# Peroxiredoxin minibinder: mutation notes

The surface covered by the binder is a mixed patch on thioredoxin-dependent peroxiredoxin, part greasy and part positively charged, built from helix, strand and loop segments. Peroxiredoxins are enzymes that use a reactive cysteine to break down peroxides. Everything below, structures and binding outcomes alike, is computed; none of it has been measured.

Target sequence: MLNQPVPDFELPSTRNKTFRLSDTSGKNLVIYFYPKDDTPGCTTEGQDFRDAYKEFTQFDSEIVGISRDSVKSHEKFKMKMDFPFELLSDGDESICELFGVMKMKNMYGKQVRGIERSTFVVDSRGILRREWRGVKIPGHVQEVLEYVKTLPREKHGI

Starting binder, a minibinder with three helices: VEFLLELQEFLKKETYPIIFKIQQYLYKKIKEGNSEYMKLYDLVEKIEEPATHIFDMTEDELIELLNQ

The two are predicted to dock like this:
Amino acid sequence: MLNQPVPDFELPSTRNKTFRLSDTSGKNLVIYFYPKDDTPGCTTEGQDFRDAYKEFTQFDSEIVGISRDSVKSHEKFKMKMDFPFELLSDGDESICELFGVMKMKNMYGKQVRGIERSTFVVDSRGILRREWRGVKIPGHVQEVLEYVKTLPREKHGI
Amino acid sequence: VEFLLELQEFLKKETYPIIFKIQQYLYKKIKEGNSEYMKLYDLVEKIEEPATHIFDMTEDELIELLNQ
């Protein structure tokens, strides 16, 4: 899928909305997949994206986070952390499968499915331009931001 | 059995703040250029992941785990 159009999709979103990928045309989109709302790691990653959000918007880029948690859980997490971006609920894992971010783990003798922390950049034409898999949080959001700064931008004359 | 959900919530409430504080300390060290702390950060993540799995279990899953 890298350097190819991402199939259009929709997911339930915070603010009681439906997110649709095709609605982001004309802007870059940063999609980050994270394992679980309101955990220490996911809190730190979300804070990094929040703290950099204004810079992303200066480069015509939007951010969404995706996990398997419900919209209700997402609303609480977003409100608690004051995230300026939306969180999307992929409860049936269909979008996780589309991006290939599900990983099997052995937990106490059981195989458990979980999201591998991953980030994707979709350009303003809906083409997947960059992916990070197995993300380590320190330094990651800044690396994503620096990549987004390299993407072509429509001049915003206004 | 009704005790299991209360215990799960208590452990989550006590464990997550400690993990978060440790991660923030290590993250600060890594940002200051002490890249050797990255392995410790990764270790703390490997502690957090199993704990999150237990904290996310339903009561039925907790009972099943205890009966193994």

The target's patch has three neighbourhoods. The first is a helix that begins near Pro40 and runs past Thr44 to Asp48, with Lys36 and Thr39 in the loop before it. The second is a strand region around Lys105, Met107 and Lys110, with Tyr108 exposed. The third is a loop containing Lys136 and Pro138. In the starting design, binder helix 1 lies over the first and third neighbourhoods. Helix 2 reaches all three, and helix 3 sends Glu64 to the target's Lys110.

Each mutant below is compared with the current lead, which at the outset is the starting design.

## p.Glu48Asn

Glu48 sits on binder helix 2. Its side chain rests against the target's Pro40 and hydrogen-bonds to the backbone of Gly41. As for p.Glu48Asn, the binder ends up with much worse predicted binding, and the lead stays as it was. The model settles on no reliable placement for Asn48, so its contacts cannot be read. A plausible reason is that Asn is shorter than Glu and carries no charge.

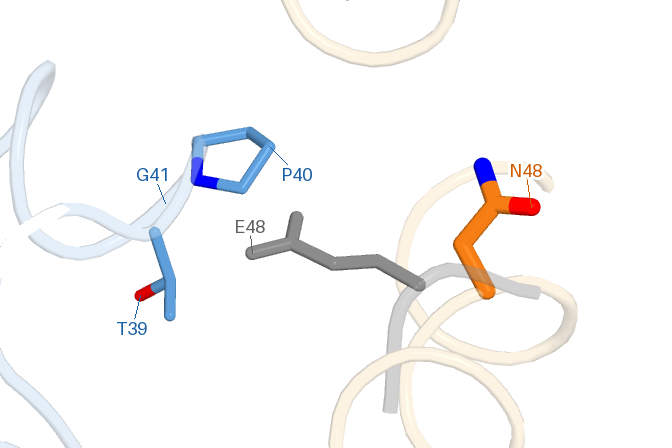
Close-up of p.Glu48Asn with the target's Thr39, Pro40 and Gly41 in blue, the old side chain in gray and the new one in orange. Here and below, any dashes link polar atoms that lie close in one sampled model; the description keeps to bonds found in a majority of the models.

## p.Glu49Ile

Next along helix 2, Glu49 lies against the target's Lys105 and Met107 and forms a salt bridge with Lys105. Binding-wise, the p.Glu49Ile variant is predicted to be severely impaired, and the lead is unchanged. No trustworthy pose emerges for Ile49. Ile has no charge to offer Lys105, so the loss of the salt bridge probably matters here.

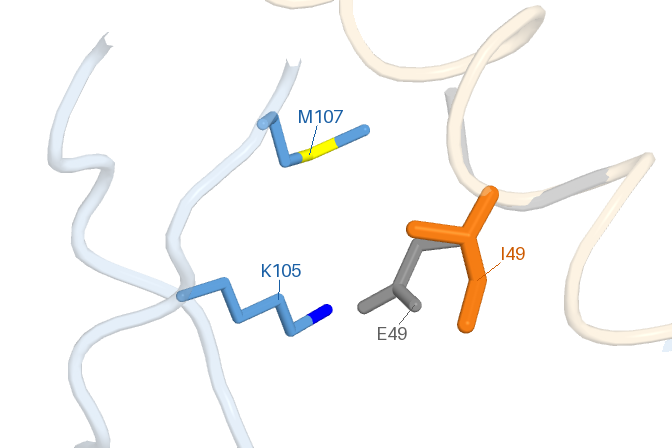
Close-up of p.Glu49Ile with the target's Lys105 and Met107.

## p.Phe20Leu

Phe20, on binder helix 1, packs its ring against the target's Pro40 and Thr43. With p.Phe20Leu introduced, the predicted affinity of the binder for the target falls, and the lead is kept. The position of Leu20 remains uncertain in the model. Leu is still greasy but smaller and not aromatic, which may leave Pro40 less well covered.

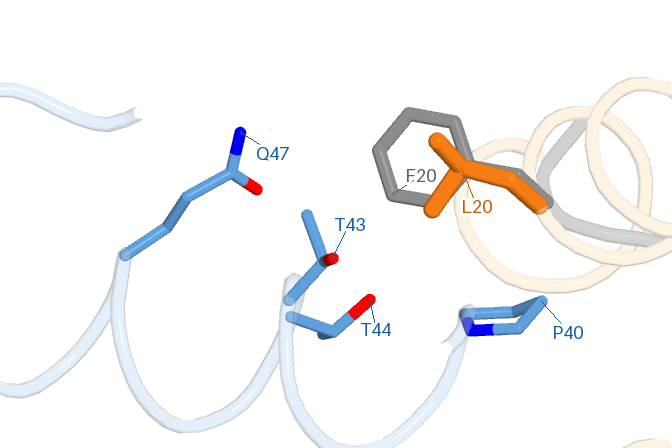
Close-up of p.Phe20Leu with the target's Pro40, Thr43, Thr44 and Gln47.

## p.Phe20Leu + p.Glu49Ile

This mutant joins two mutations already seen singly. Phe20 covers the target's Pro40 and Thr43, while Glu49 pairs with Lys105 and touches Met107. Here is the call for p.Phe20Leu + p.Glu49Ile: predicted binding is far down, and the lead does not move. Neither new side chain has a dependable placement. The result agrees with the single mutants, where Ile49 alone already brings a large predicted loss.

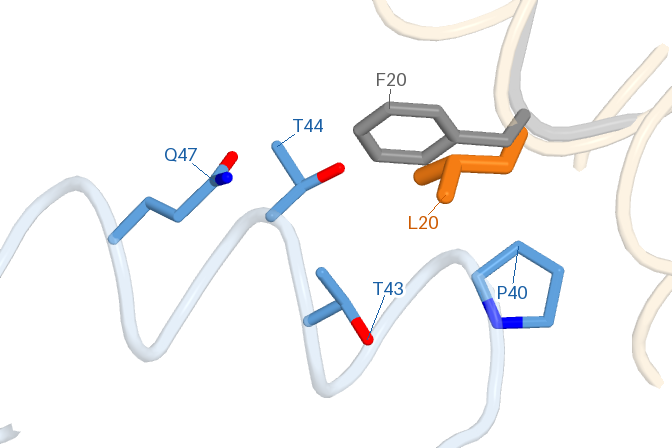
Close-up of p.Phe20Leu from the double mutant, with the target's Pro40, Thr43, Thr44 and Gln47.

## p.His53Arg

His53 is one helical turn after Glu49 and packs on the target's Met107 and Tyr108. Comment attached to p.His53Arg: in the prediction, it seems to hurt binding badly. The lead carries on without it. The model gives no clear view of Arg53. One likely factor is charge: Arg brings a firm positive charge to a region that already contains the target's Lys105.

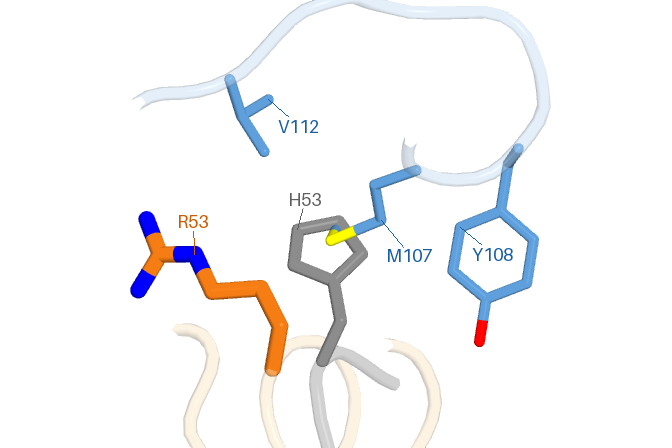
Close-up of p.His53Arg with the target's Met107, Tyr108 and Val112.

## p.Tyr16Val

Near the start of the helix 1 interface, Tyr16 packs on the target's Thr39 and Pro40. The p.Tyr16Val variant's predicted engagement with the target likely fades, and the lead stays in place. Val16 still touches Pro40 but no longer reaches Thr39. Elsewhere, the backbone of Pro50 gains a hydrogen bond to the target's Tyr108, evidently without making up the difference. Val's smaller size is the simplest explanation.

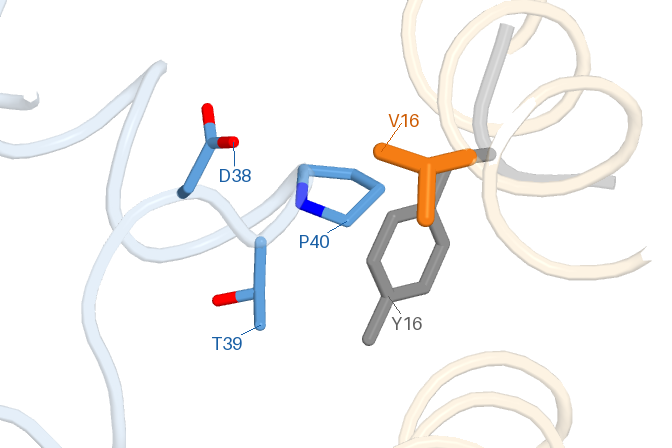
Close-up of p.Tyr16Val with the target's Asp38, Thr39 and Pro40.

## p.Phe20Tyr

Position 20 comes up again, with Phe20 still resting on the target's Pro40 and Thr43. As for p.Phe20Tyr, the binder ends up with better predicted binding, so this mutant becomes the current lead. Tyr20 keeps its packing on Pro40, gives up the contact with Thr43 and adds a hydrogen bond to Gln47. It probably gains by keeping the aromatic ring while adding a hydroxyl that a polar neighbour can use.

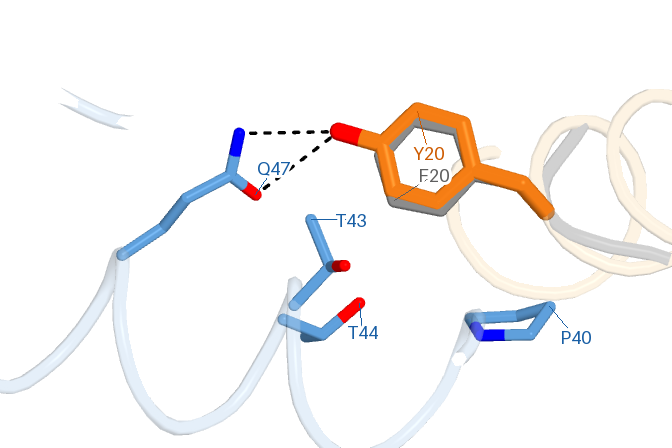
Close-up of p.Phe20Tyr with the target's Pro40, Thr43, Thr44 and Gln47.

## p.Gln24Leu + p.Glu48Trp

Gln24, one turn after Tyr20, hydrogen-bonds to the target's Thr44. Glu48 still covers Pro40 and bonds to the Gly41 backbone. Binding-wise, the p.Gln24Leu + p.Glu48Trp variant is predicted to be heavily impaired, and the lead stands. Neither replacement can be placed with confidence. Leu cannot hydrogen-bond through its side chain, and Trp is bulky and uncharged. Either change could be responsible, and this mutant cannot separate them.

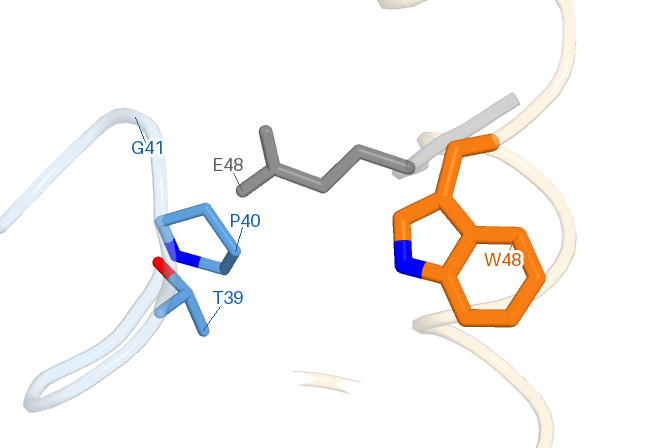
Close-up of p.Glu48Trp from the double mutant, with the target's Thr39, Pro40 and Gly41.

## p.Ile54Leu

Ile54, towards the end of helix 2, packs on the target's Tyr108. With p.Ile54Leu introduced, the predicted affinity of the binder for the target rises, and the mutant is the new current lead, carrying Tyr20 and Leu54. Leu54 keeps the contact with Tyr108. Around it, Met57 now packs on Tyr108 too, and the Pro50 backbone hydrogen-bonds to that residue. Leu is as greasy as Ile but shaped differently, which may let the neighbours settle closer.

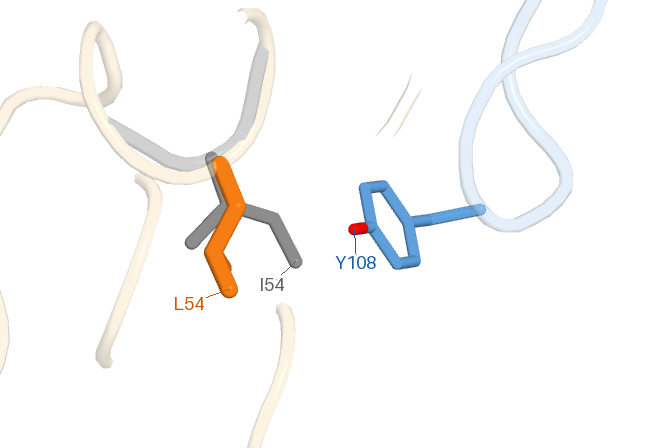
Close-up of p.Ile54Leu with the target's Tyr108.

## p.Leu54Gln + p.Thr58Val

Leu54 packs on the target's Tyr108, while Thr58, in the loop after helix 2, has no lasting contact with the target. Here is the call for p.Leu54Gln + p.Thr58Val: predicted binding is sharply down, and the lead is retained. The model cannot place either new side chain firmly. Swapping greasy Leu for polar Gln beside an aromatic residue is a reasonable suspect, but the pair does not isolate it.

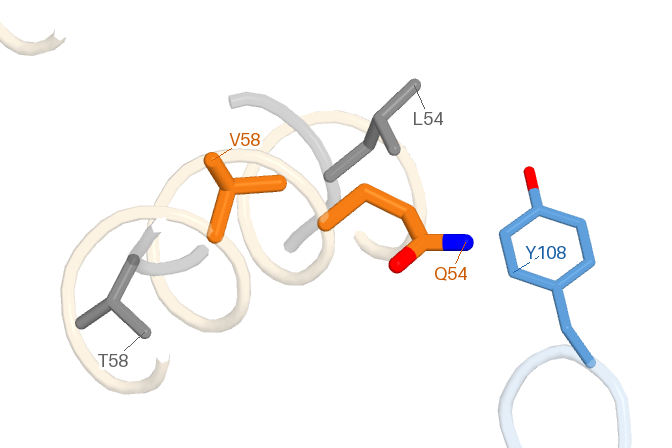
Close-up of p.Leu54Gln + p.Thr58Val with the target's Tyr108.

## p.Glu48Arg + p.Gln68Tyr

Glu48 holds its place against Pro40 and the Gly41 backbone. Gln68, the binder's last residue, makes only a glancing contact with the target's Tyr108. Comment attached to p.Glu48Arg + p.Gln68Tyr: the model says it seems to hurt binding severely. The lead is not replaced. Arg48 still packs on Pro40 but now sits near the target's Arg117, and Tyr68 finds no stable partner. Asp42 gains a salt bridge with Lys136, while Pro50 loses Met107. Repulsion between the two Arg residues may contribute, though the mutations are not separated.

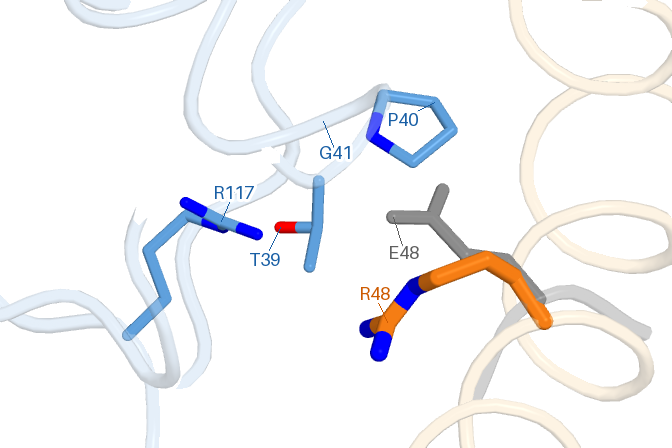
Close-up of p.Glu48Arg from the double mutant, with the target's Thr39, Pro40, Gly41 and Arg117.

## p.Tyr16Asp

Tyr16 again covers the target's Thr39 and Pro40. The p.Tyr16Asp variant's predicted engagement with the target likely fades by a wide margin, and the lead holds. Asp16 has no well-defined pose. Asp is small and charged, so it is a poor substitute for an aromatic ring against Pro40.

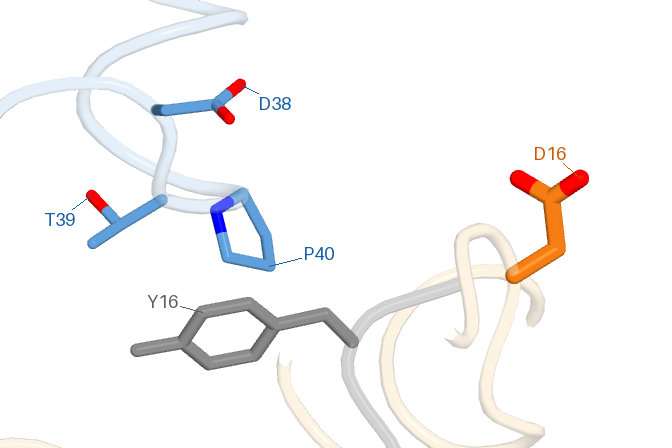
Close-up of p.Tyr16Asp, the variant laid onto the earlier design's pose, with the target's Asp38, Thr39 and Pro40.

## p.Glu45Ala + p.Glu64Lys

In the current lead, Glu45 on helix 2 forms a salt bridge with the target's Lys136, and Glu64 on helix 3 forms one with Lys110. As for p.Glu45Ala + p.Glu64Lys, the binder ends up with worse predicted binding, and the lead is unaltered. Ala45 and Lys64 both lack a lasting contact with the target. Losing two charge pairs is the likely cause, but the share of each is unknown.

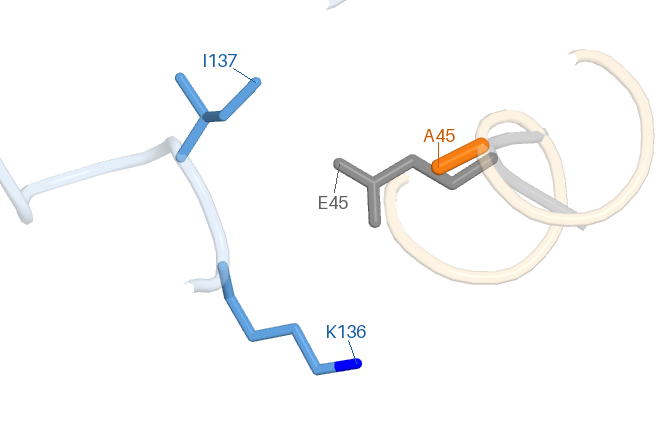
Close-up of p.Glu45Ala from the double mutant, with the target's Lys136 and Ile137.

## p.Ile30Phe + p.His53Lys

Ile30, near the end of helix 1, packs on the target's Pro138. His53 touches Met107, Tyr108 and Val112 in the current lead. Binding-wise, the p.Ile30Phe + p.His53Lys variant is predicted to be profoundly impaired, and the lead remains. Both new side chains are left without a reliable pose. Lys53, like Arg53 earlier, puts a positive charge in the region of Lys105, but a part played by Phe30 cannot be excluded.

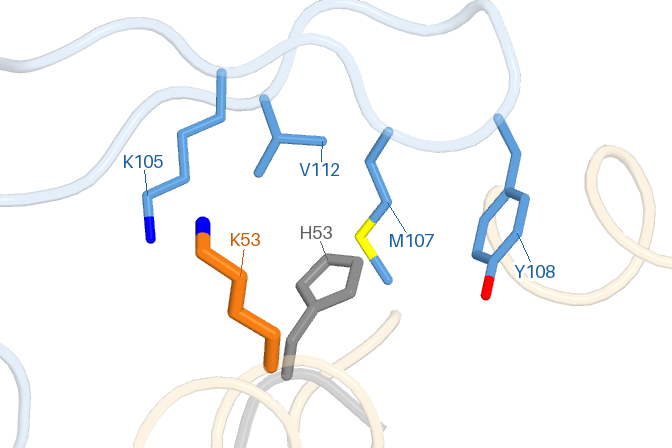
Close-up of p.His53Lys from the double mutant, with the target's Lys105, Met107, Tyr108 and Val112.

## p.Leu54Glu + p.Asp56Ser

Leu54 packs on the target's Tyr108, and Asp56 packs on Lys36 and forms a salt bridge with it. With p.Leu54Glu + p.Asp56Ser introduced, the predicted affinity of the binder for the target falls steeply, and the lead persists. No dependable contacts can be read for either residue. The mutant puts a charge where a greasy side chain was and removes the charge facing Lys36; both are plausible faults, and they are not disentangled.

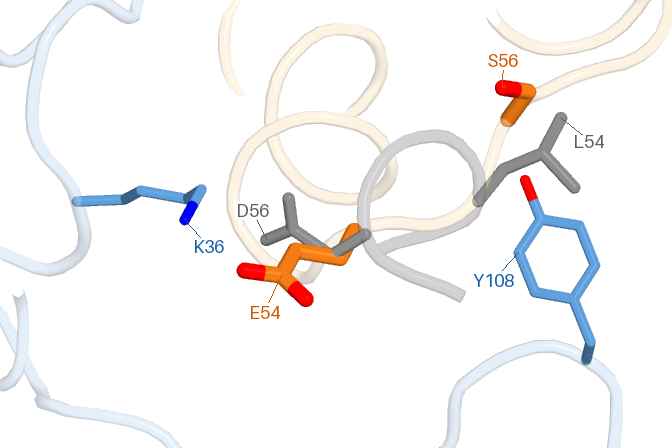
Close-up of p.Leu54Glu + p.Asp56Ser, the variant laid onto the earlier design's pose, with the target's Lys36 and Tyr108.

## p.Tyr16Asp + p.Pro50Ile

Tyr16 covers Thr39 and Pro40. Pro50, on helix 2, packs on the target's Met107 and Tyr108, and its backbone hydrogen-bonds to Tyr108. Here is the call for p.Tyr16Asp + p.Pro50Ile: predicted binding is down, and the lead is not displaced. Asp16 keeps Pro40 only, and Ile50 merely grazes Met107. Lys12 gains a hydrogen bond to the Asp38 backbone, but Leu54 lets go of Tyr108. Lost packing at both ends fits the result. The drop is smaller than for Asp16 alone, which the contacts do not clearly explain.

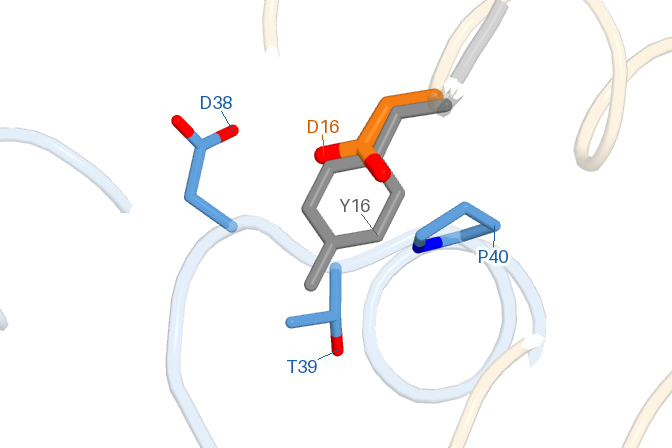
Close-up of p.Tyr16Asp from the double mutant, with the target's Asp38, Thr39 and Pro40.

## p.His53Ile

His53 packs on the target's Met107, Tyr108 and Val112. Comment attached to p.His53Ile: it seems, in the prediction, to hurt binding a great deal. The lead stays. Ile53 keeps Met107 and Val112 but loses Tyr108. Glu49 and Pro50 also lose Met107, and the Pro50 backbone bond to Tyr108 disappears. Asp42 gains a salt bridge with Lys136, Asp56 gains one with the target's Arg68, and Phe55 packs on Lys36. The weakened contacts around Met107 and Tyr108 suit the direction of the result, but its size is not fully explained.

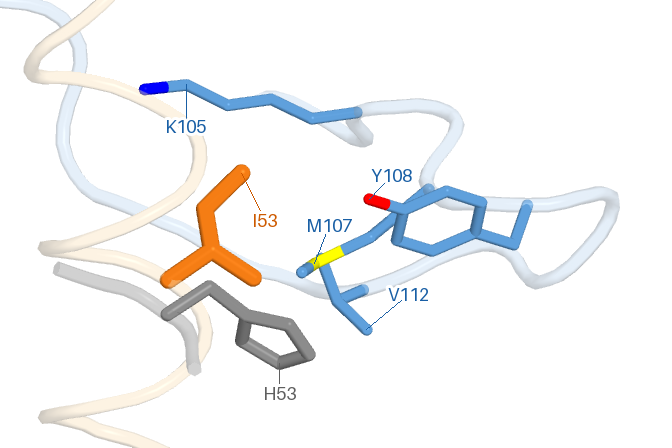
Close-up of p.His53Ile with the target's Lys105, Met107, Tyr108 and Val112.

## p.Pro50Arg + p.His53Asp

Pro50 packs on Met107 and Tyr108, with its backbone bonded to Tyr108, and His53 covers Met107, Tyr108 and Val112. The p.Pro50Arg + p.His53Asp variant's predicted engagement with the target likely intensifies, and it becomes the current lead. Arg50 keeps the backbone bond and the packing on Tyr108. Asp53 forms a salt bridge with Lys105 and still touches Met107 and Tyr108. Glu61 gains a salt bridge with Lys110, while Glu49 loses its packing on Lys105 and Met107. The added negative charge facing Lys105 is a likely benefit, though the two mutations are not tested apart.

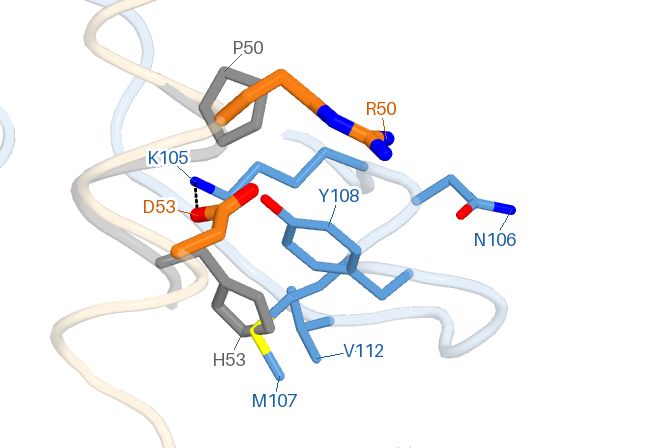
Close-up of p.Pro50Arg + p.His53Asp with the target's Lys105, Asn106, Met107, Tyr108 and Val112.

## The best design overall

The best design is the last mutant, which carries Tyr20, Arg50, Asp53 and Leu54. It is predicted to bind far better than the starting design, and its modelled interface is confident.

Final binder: VEFLLELQEFLKKETYPIIYKIQQYLYKKIKEGNSEYMKLYDLVEKIEERATDLFDMTEDELIELLNQ

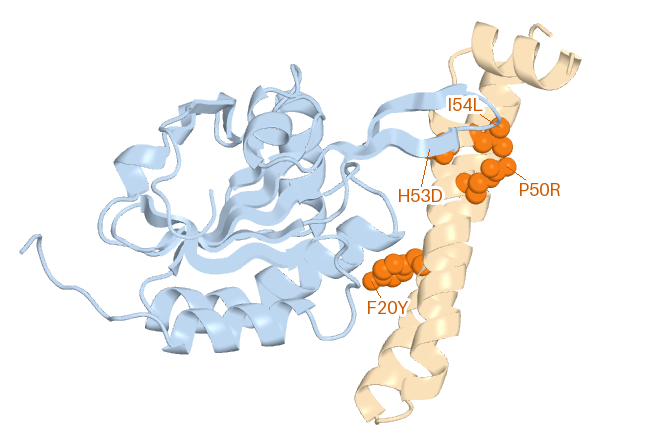
The whole final complex, with the target in pale blue, the binder in pale orange and the side chains that differ from the start as orange spheres.

## What this target wants from a binder

Around Pro40, the predictions favor aromatic side chains on helix 1. Tyr at position 16 outperforms Val and Asp, and at position 20 Phe beats Leu while Tyr beats Phe, with Gln47 as a polar partner. Glu48 belongs beside them: Asn alone is much worse, and Trp and Arg also fail, though only in pairs.

Facing Lys105, the predictions favor negative charge. Glu49 should not become Ile. At position 53, Arg and Ile do poorly alone and Lys does poorly in a pair, whereas Asp does well alongside Arg50. Acids also look useful opposite Lys36, Lys110 and Lys136, but the evidence at positions 45, 56 and 64 comes only from double mutants.

Tyr108 wants a greasy partner at position 54. Leu is favored over Ile, and Gln and Glu appear only in failing pairs. Arg50 shows that a positive residue can be tolerated near Tyr108, at least with Asp53 present.

The things to avoid are small or charged replacements at position 16, loss of the acid at 48 or 49, and positive charge at 53. Ile19, Tyr27, Met38 and Tyr41, which pack on Pro40 or Pro138, are never varied, so keeping them is the cautious choice rather than a tested lesson.